User: The target is a DUF222 domain-containing protein from Microbacteriaceae, possibly just one domain of it.

Target sequence: MTDTTRFAAAVRGYRDEITAAMQISDDSLSATGLGERQRAAVAAARARLLSAVPPLPEGAQRRDDVLAGLGATTADAIARMQHEQGKVRALLDAGRPLGQIIASADDVRALAIADLVETLPQVLDSKSGAEIVAEVRGLVFDRLADLGVEAAAGVRDVEQKNAPAIAWHRAMTETAAGSDATVAAWQDVYRADPEGYEVVREGFDGQVDEWTRRLDLA

Starting minibinder: DKEMEEFLYILQNWAKRQLRNILLEAKSKGMSKEELAEKIEELIEEVEDIYETFLEIRYLLTGR

Predicted structure:
């Protein structure tokens, strides 16, 4: 398990360093000299944040390989999958939320849902169809792991161990590079490390990113 | 619920930061009113896309 306290602290420290850089007051510096000192302080803060970023663990994207390996390949298995897909479509038409259908599915139905999802009207009609497919397949994967499907359970165990480091790597790298991490990056931190998220949450309404942007534009 | 609340908080503050960055660029580079309006419209569309994607997924999975 990764000690995530230090990641949240690094982000907060970075924000404090940027704030301090923008509050530099030195009557002996010209406007150009003050800007140079501020840019140097910001560059040092970015470098310090980057040095605290956890490394990415190996083995990303193994979920897709596991799901592909579990797919129906014989005529009988395909027919069974198609039968389950028909039942799933009927449940959806009756108003059952897909999350509930997944949560009660056996392995055959769960895999049938992973195959079916890309052709659901909700996916085909959405600008974000790929994101919807990925989310649903993630839930199917978790269900297979809950059911004791060994390949899925093994990958999930590794991913759960690594989830905080992966989330903080993304959020911290994006923060250091562009001064503003994406919505998805912070959602991942919230999900993987809610305690660490609470430490940095207060700073989201601050002006640190605006201040670094001013220096870049100057 | 709590995940929805935190998503909205993250999205709202991200959108505010993007708007501030557009306004800083407009002042720095002397952007025309037409260019500024276009960038603001693009930001609005991006915010709506992020929000709608979250709601679409939530509705598909939970019925809400």
């Amino acid at each position: 398990m990764t000690d995530t306290t230090r990641f949240a602290a690094a982000v907060r420290g970075y924000r404090d360093e940027i704030t301090a850089a923008m509050q530099i007051s030195d009557d002996s510096l010209s406007a150009t000299g003050l800007g140079e000192r501020q840019r140097a302080a910001v560059a040092a803060a970015r470098a310090r944040l980057l040095s605290a970023v956890p490394p990415l663990p190996e083995g990303a994207q193994r979920r897709d390989d596991v799901l592909a390996g579990l797919g129906a390949t014989t005529a009988d298995a395909i027919a069974r999958m198609q039968h389950e897909q028909g039942k799933v479509r009927a449940l959806l038409d009756a108003g059952r939320p897909l999350g509930q259908i997944i949560a009660s599915a056996d392995d055959v139905r769960a895999l049938a849902i992973a195959d079916l999802v890309e052709t659901l009207p909700q996916v085909l009609d959405s600008k974000s169809g790929a994101e919807i497919v990925a989310e649903v397949r993630g839930l199917v994967f978790d269900r297979l792991a809950d059911l004791g499907v060994e390949a899925a359970a093994g990958v999930r165990d590794v991913e759960q161990k690594n989830a905080p480091a992966i989330a903080w790597h993304r959020a911290m790298t994006e923060t250091a590079a562009g001064s503003d991490a994406t919505v998805a990056a912070w959602q991942d931190v919230y999900r993987a490390d809610p305690e660490g998220y609470e430490v940095v949450r207060e700073g989201f309404d601050g002006q640190v990113d605006e201040w670094t942007r001013r220096l870049d534009l100057a | 619920d709590k995940e929805m609340e935190e998503f909205l908080y993250i999205l709202q503050n991200w959108a505010k930061r993007q708007l501030r960055n557009i306004l800083l660029e407009a002042k720095s580079k002397g952007m025309s009113k037409e260019e500024l309006a276009e960038k603001i419209e693009e930001l609005i569309e991006e915010v709506e896309d992020i929000y709608e994607t979250f709601l679409e997924i939530r509705y598909l999975l939970t019925g809400r």

What is the site like?

Reply: It is mostly helical, with nonpolar residues such as Ile132, Val183 and Trp186 among charged and polar ones. The binder meets it with two helices. Nothing here is measured in a lab: structures and outcomes alike are computed. Edited residues are always the binder's, and any residue numbered above 64 is the target's. Each mutant is built on and compared with the working design, the best so far.

User: In helix 1, Phe7 rests against Val183 and Gln187, and Ser28 against Leu217. What happens with Phe7 to Arg plus Ser28 to Val?

Reply: The pair is predicted to impair binding severely. Arg7 forms a salt bridge with Glu135 but leaves Val183 and sits near the like-charged Arg191, while Val28 still touches Leu217. Trading a nonpolar contact for a crowded charge may be costly, though neither edit is isolated.

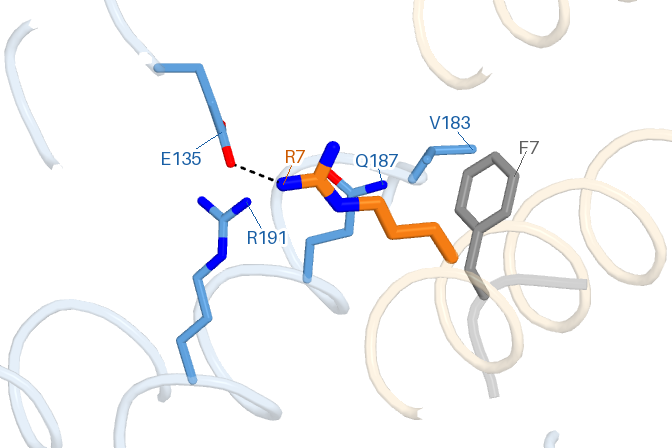
Phe7 to Arg near Glu135, Val183, Gln187 and Arg191, with the old side chain gray, the new one orange and target residues blue. Here and below, any dashes link polar atoms that lie close in one sampled model; the text counts only contacts that most of the models share.

User: Ile10 nestles among Val183, Trp186, Gln187, Tyr197 and Phe204, while Leu24 touches Glu210, Arg213 and Arg214. What about Ile10 to Tyr with Leu24 to Trp?

Reply: This mutant is predicted to impair binding. Tyr10 hydrogen-bonds to Asp180 and the Ala181 backbone but loses Gln187 and Tyr197. Trp24 lies against Arg214 and Leu217. Either larger ring might disturb the fit.

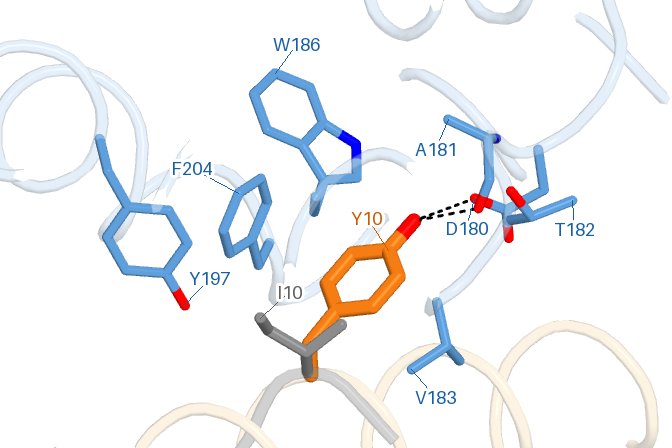
Ile10 to Tyr, with Asp180, Ala181, Val183, Trp186 and Tyr197.

User: Lys27, in helix 1, has no lasting target contact. Does Lys27 to Gln matter?

Reply: Predicted binding stays about the same. Gln27 finds no steady partner either, so the charge seems dispensable here.

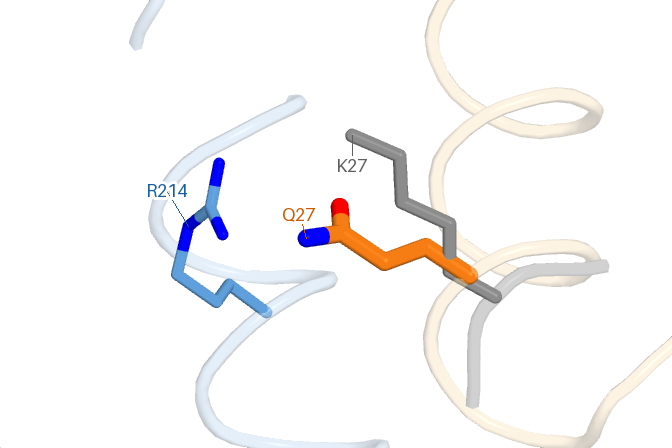
Lys27 to Gln, with Arg214.

User: On the same helix, Leu11 grazes Val183 and Gln18 has no steady contact. How do Leu11 to Met and Gln18 to Glu fare together?

Reply: They are predicted to impair binding greatly. Met11 still only brushes Val183, and Glu18 gains no partner. The binder's Glu25 loses its salt bridge to Arg213, but the contacts do not explain so large a drop.

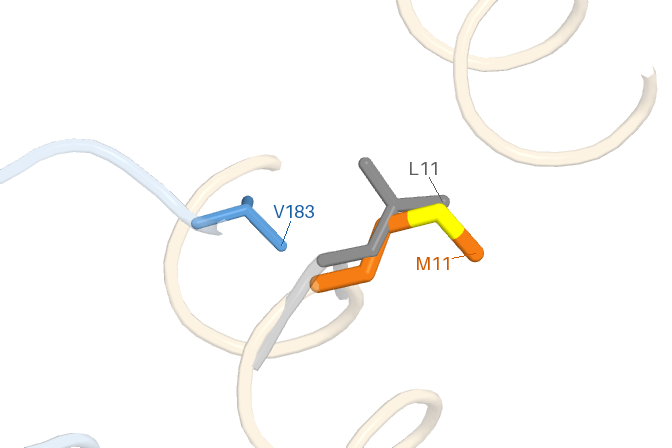
Leu11 to Met, with Val183.

User: What does Ile10 to Val do in that cluster around Trp186?

Reply: It is predicted to impair binding. Valine, one carbon smaller, keeps the other four neighbors but no longer reaches Gln187. It probably underfills the space.

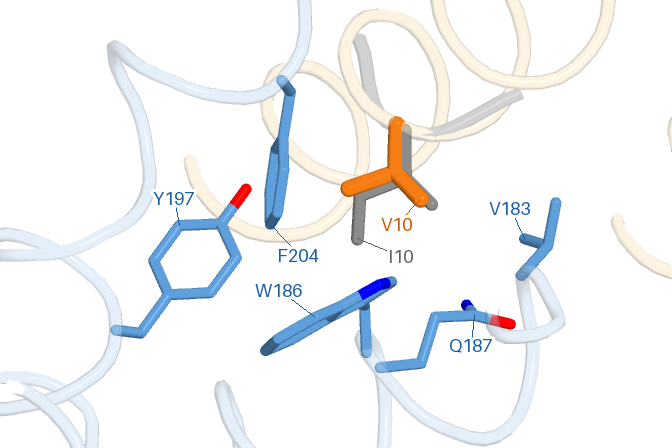
Ile10 to Val, with Val183, Trp186, Gln187, Tyr197 and Phe204.

User: Lys2, at the start of helix 1, only skims Tyr190. And Lys2 to Pro?

Reply: The prediction hardly moves. Pro2 skims Tyr190 too, although the binder's Glu3 stops touching that ring. Proline is often tolerated in a helix's first turn, which may apply here.

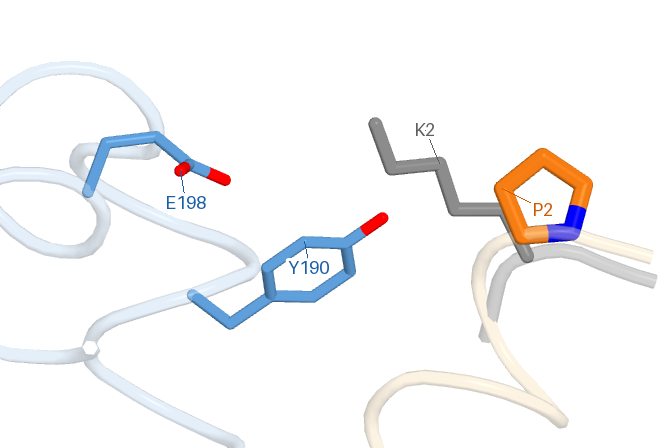
Lys2 to Pro, with Tyr190 and Glu198.

User: In helix 2, Leu61 touches Gly99 and Leu139, and its backbone hydrogen-bonds to that of Gly99. What comes of Leu61 to Asn?

Reply: Binding is predicted to be largely unchanged. Asn61 keeps Leu139 but loses Gly99, while the binder's Glu56 picks up Ile132. This position apparently tolerates a polar side chain.

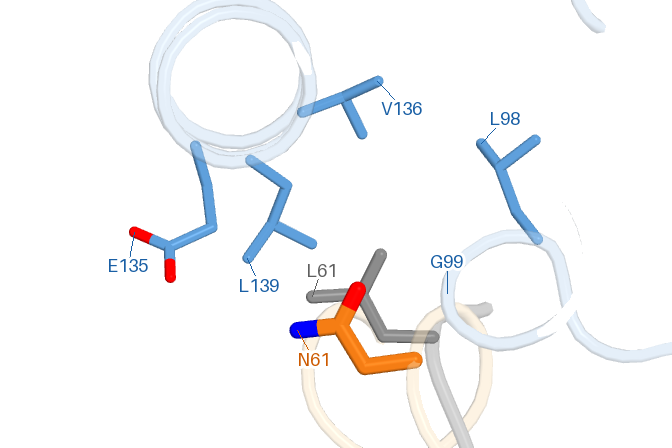
Leu61 to Asn, with Gly99 and Leu139.

User: Asp49, also in helix 2, forms a salt bridge with Lys127. How about Asp49 to Glu?

Reply: No real change is predicted. The longer Glu49 makes only glancing contact with Lys127 and Ser128, suggesting that the bridge contributes little.

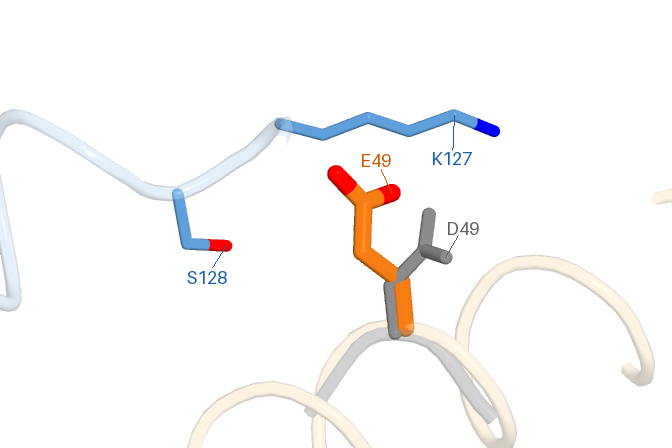
Asp49 to Glu, with Lys127 and Ser128.

User: Leu60 sits against Leu98 and Gln122, with a backbone hydrogen bond to Leu98. What follows from Leu60 to Gln?

Reply: It leaves predicted binding about level. Gln60 retains the backbone bond and lies against Gln122 and Ile132. That bond needs no particular side chain, which may explain the tolerance.

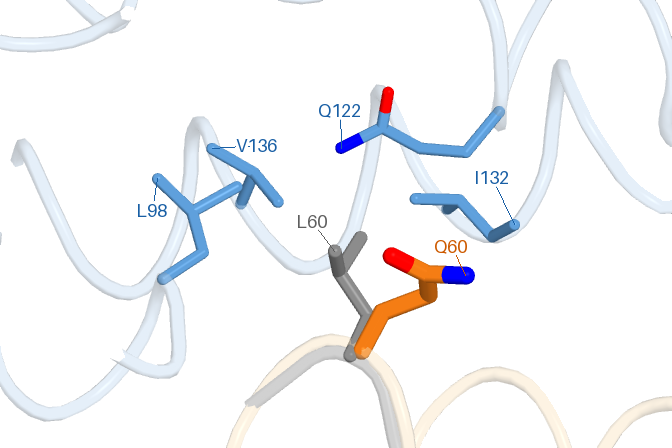
Leu60 to Gln, with Leu98, Gln122 and Ile132.

User: Back among Ile10's five neighbors, what does Ile10 to Trp do?

Reply: It is predicted to impair binding sharply. Trp10 keeps Val183, Trp186 and Tyr197 but loses Gln187 and Phe204, and the binder's Glu3, Glu6 and Phe7 each lose a contact. The ring probably crowds the helix out of position. With valine also falling short, the space seems sized for isoleucine.

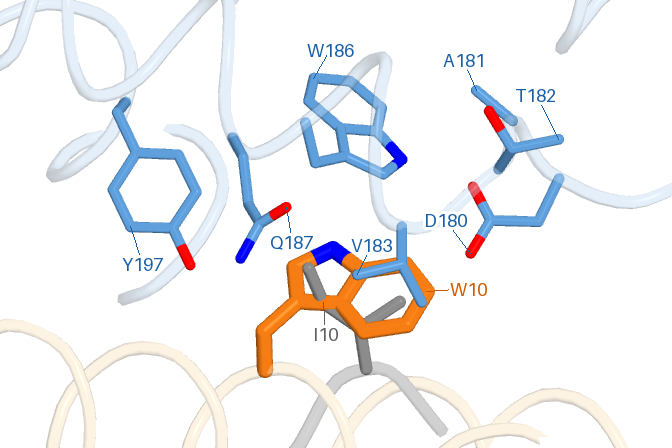
Ile10 to Trp, with Val183, Trp186, Gln187 and Tyr197.

User: Glu3 leans on Tyr190 and pairs with Arg191. What is the effect of Glu3 to Asp?

Reply: The predicted effect is negligible. The shorter Asp3 gives up the salt bridge and hydrogen-bonds to Tyr190, while the binder's Lys2 pairs with Glu198. These polar contacts may simply offset one another.

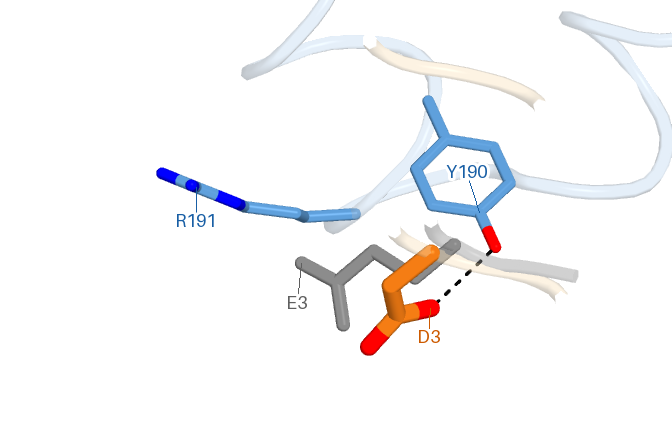
Glu3 to Asp, with Tyr190 and Arg191.

User: In helix 2, Glu56 hydrogen-bonds to Ser126, and Leu61 meets Gly99 and Leu139. What about Glu56 to Arg with Leu61 to Ile?

Reply: Together they are predicted to improve binding, and this mutant becomes the working design. Arg56 hydrogen-bonds to the Gln122 backbone and lies along Gln122 and Ile132. Ile61 keeps Leu139 and the backbone bond to Gly99, and the binder's Leu60 gains Leu120. Arginine's reach and positive charge may suit this acidic neighborhood, but the credit belongs to the pair.

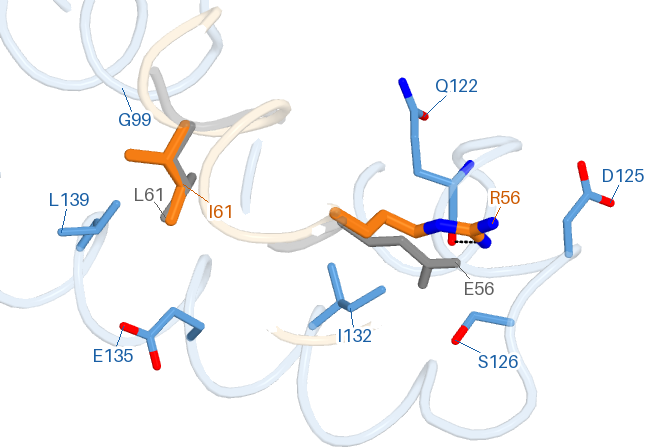
Glu56 to Arg and Leu61 to Ile, with Gly99, Gln122, Ser126, Ile132 and Leu139.

User: Glu52, in helix 2, has no steady target partner. And Glu52 to Asp?

Reply: Predicted binding holds about even. Asp52 also stays clear of the target, so shortening it presumably disturbs little.

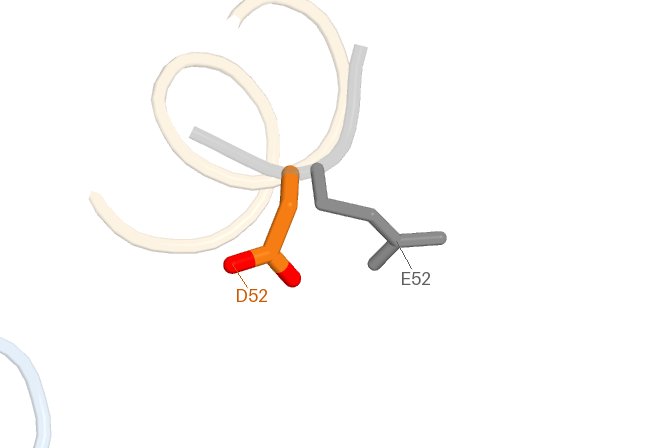
Glu52 to Asp, with no target residue close enough to draw.

User: Glu6, in helix 1, touches Tyr190, hydrogen-bonds to Tyr197 and pairs with Arg201, with the like-charged Glu198 nearby. How does Glu6 to Phe fare?

Reply: It is predicted to improve binding, and the edit joins the working design. The binder shifts, placing Phe6 against Gln187, Tyr190 and Arg191. Its Tyr9 gains Tyr190, Tyr197 and a hydrogen bond to Glu198, while its Glu3 loses Tyr190 and Arg191. Aromatic packing and relief from charge repulsion probably outweigh the lost salt bridges.

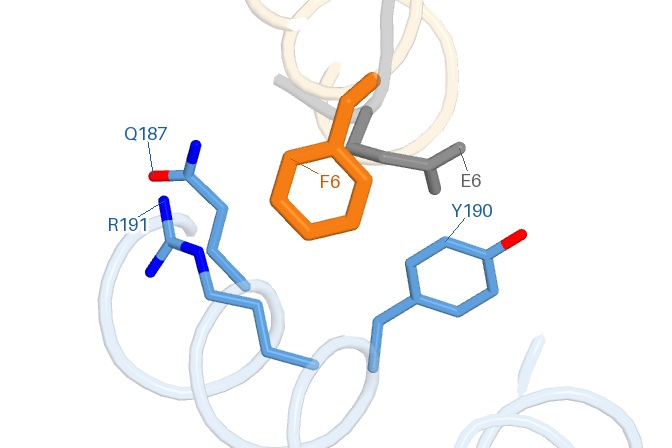
Glu6 to Phe, with Gln187, Tyr190 and Arg191, and the old binder laid onto the new pose.

User: In this pose, Arg17 of helix 1 pairs with Asp180, hydrogen-bonds to the Arg201 backbone and touches Glu202, close to the target's Arg15. What does Arg17 to Lys do?

Reply: The swap is predicted to impair binding. Lys17 keeps the salt bridge and remains near the target's Arg15, but loses Arg201 and Glu202. Charge alone seems insufficient, perhaps because arginine's broad tip can engage several partners at once.

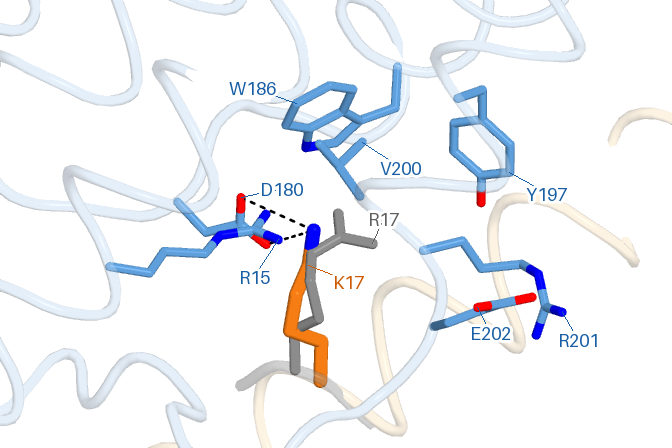
Arg17 to Lys, with the target's Arg15, Asp180, Arg201 and Glu202.

User: Tyr9 rests on Tyr190, Tyr197 and Arg201, hydrogen-bonding to Glu198 and Arg201. What if Tyr9 to Ile accompanies Arg17 to Leu, at the position linking Asp180 and Arg201?

Reply: The combination is predicted to impair binding. Ile9 only grazes Tyr197 and Arg201. Leu17 touches the target's Arg15, Asp180 and Phe204, but its side chain can form neither a salt bridge nor a hydrogen bond. Lost polar links are a plausible cause, though the two edits cannot be separated.

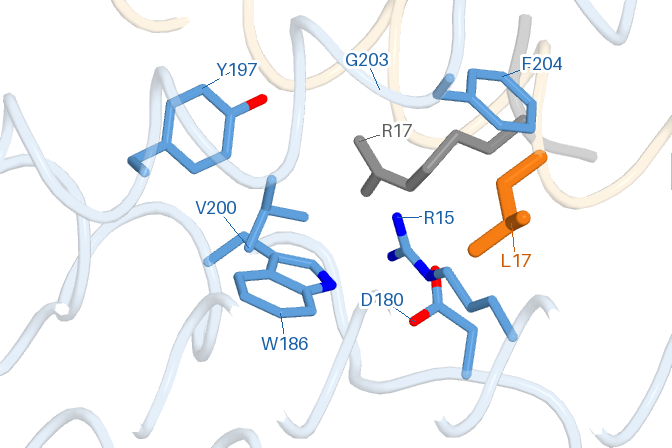
Arg17 to Leu, with the target's Arg15, Asp180 and Phe204.

User: Asp49 still pairs with Lys127. What happens with Asp49 to Asn?

Reply: Little changes in predicted binding. The neutral Asn49 hydrogen-bonds to Ser128 instead. As with glutamate, losing the bridge appears to cost little.

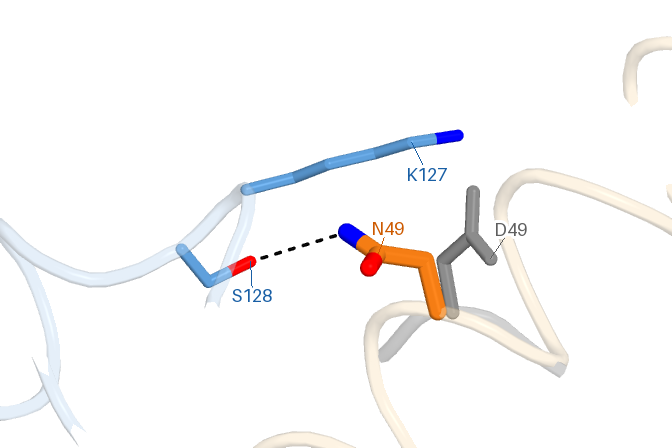
Asp49 to Asn, with Lys127 and Ser128.

User: Leu23, in helix 1, touches Leu215. How about Leu23 to Val?

Reply: Binding is predicted to stay much the same. Val23 keeps Leu215 and adds Trp211, so a smaller nonpolar side chain seems adequate.

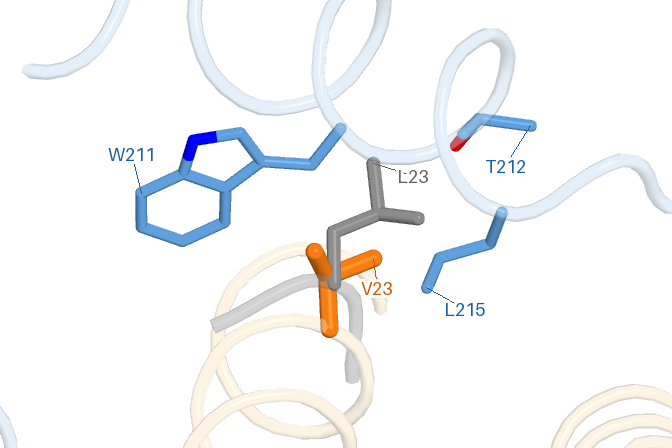
Leu23 to Val, with Trp211 and Leu215.

User: Which design comes out best overall?

Reply: The one carrying Glu6 to Phe, Glu56 to Arg and Leu61 to Ile. It is predicted to bind far better than the starting design, with a confidently modelled interface.

Final sequence: DKEMEFFLYILQNWAKRQLRNILLEAKSKGMSKEELAEKIEELIEEVEDIYETFLRIRYLITGR

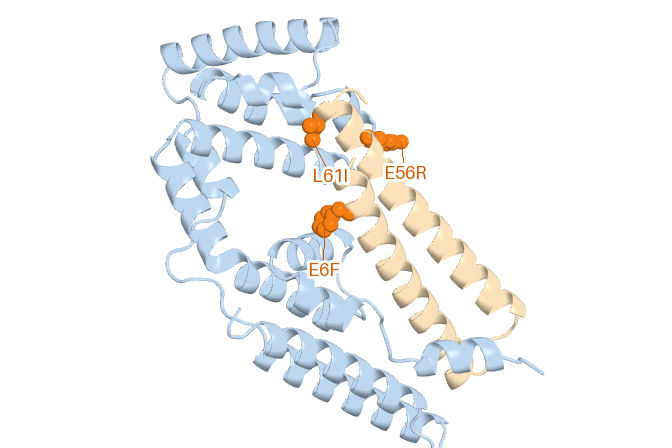
The whole final complex, with the target pale blue, the binder pale orange and side chains that differ from the start as orange spheres.

User: So what does this target want from a binder?

Reply: The predictions favor a closely fitted helix 1, with phenylalanine at binder position 6 against Tyr190 and a medium, branched isoleucine at 10 against Trp186 and Gln187. They favor arginine at 17, linking Asp180 to the Arg201 backbone. Tyrosine at 9 offers both a ring and hydrogen bonds, though its support comes from a double edit.

On helix 2, they favor Arg56 and Ile61 as a pair, although Arg56 has no steady contact in the final pose. Positions 49, 60 and 61 accept neutral polar side chains, and the salt bridges at 3 and 49 look optional.

The predictions argue against shrinking or enlarging Ile10 and against replacing Arg17, even with lysine. They also warn against combining Arg7 with Val28, or Met11 with Glu18. Overall, they favor snug packing around Trp186 and Tyr190 over simply collecting salt bridges.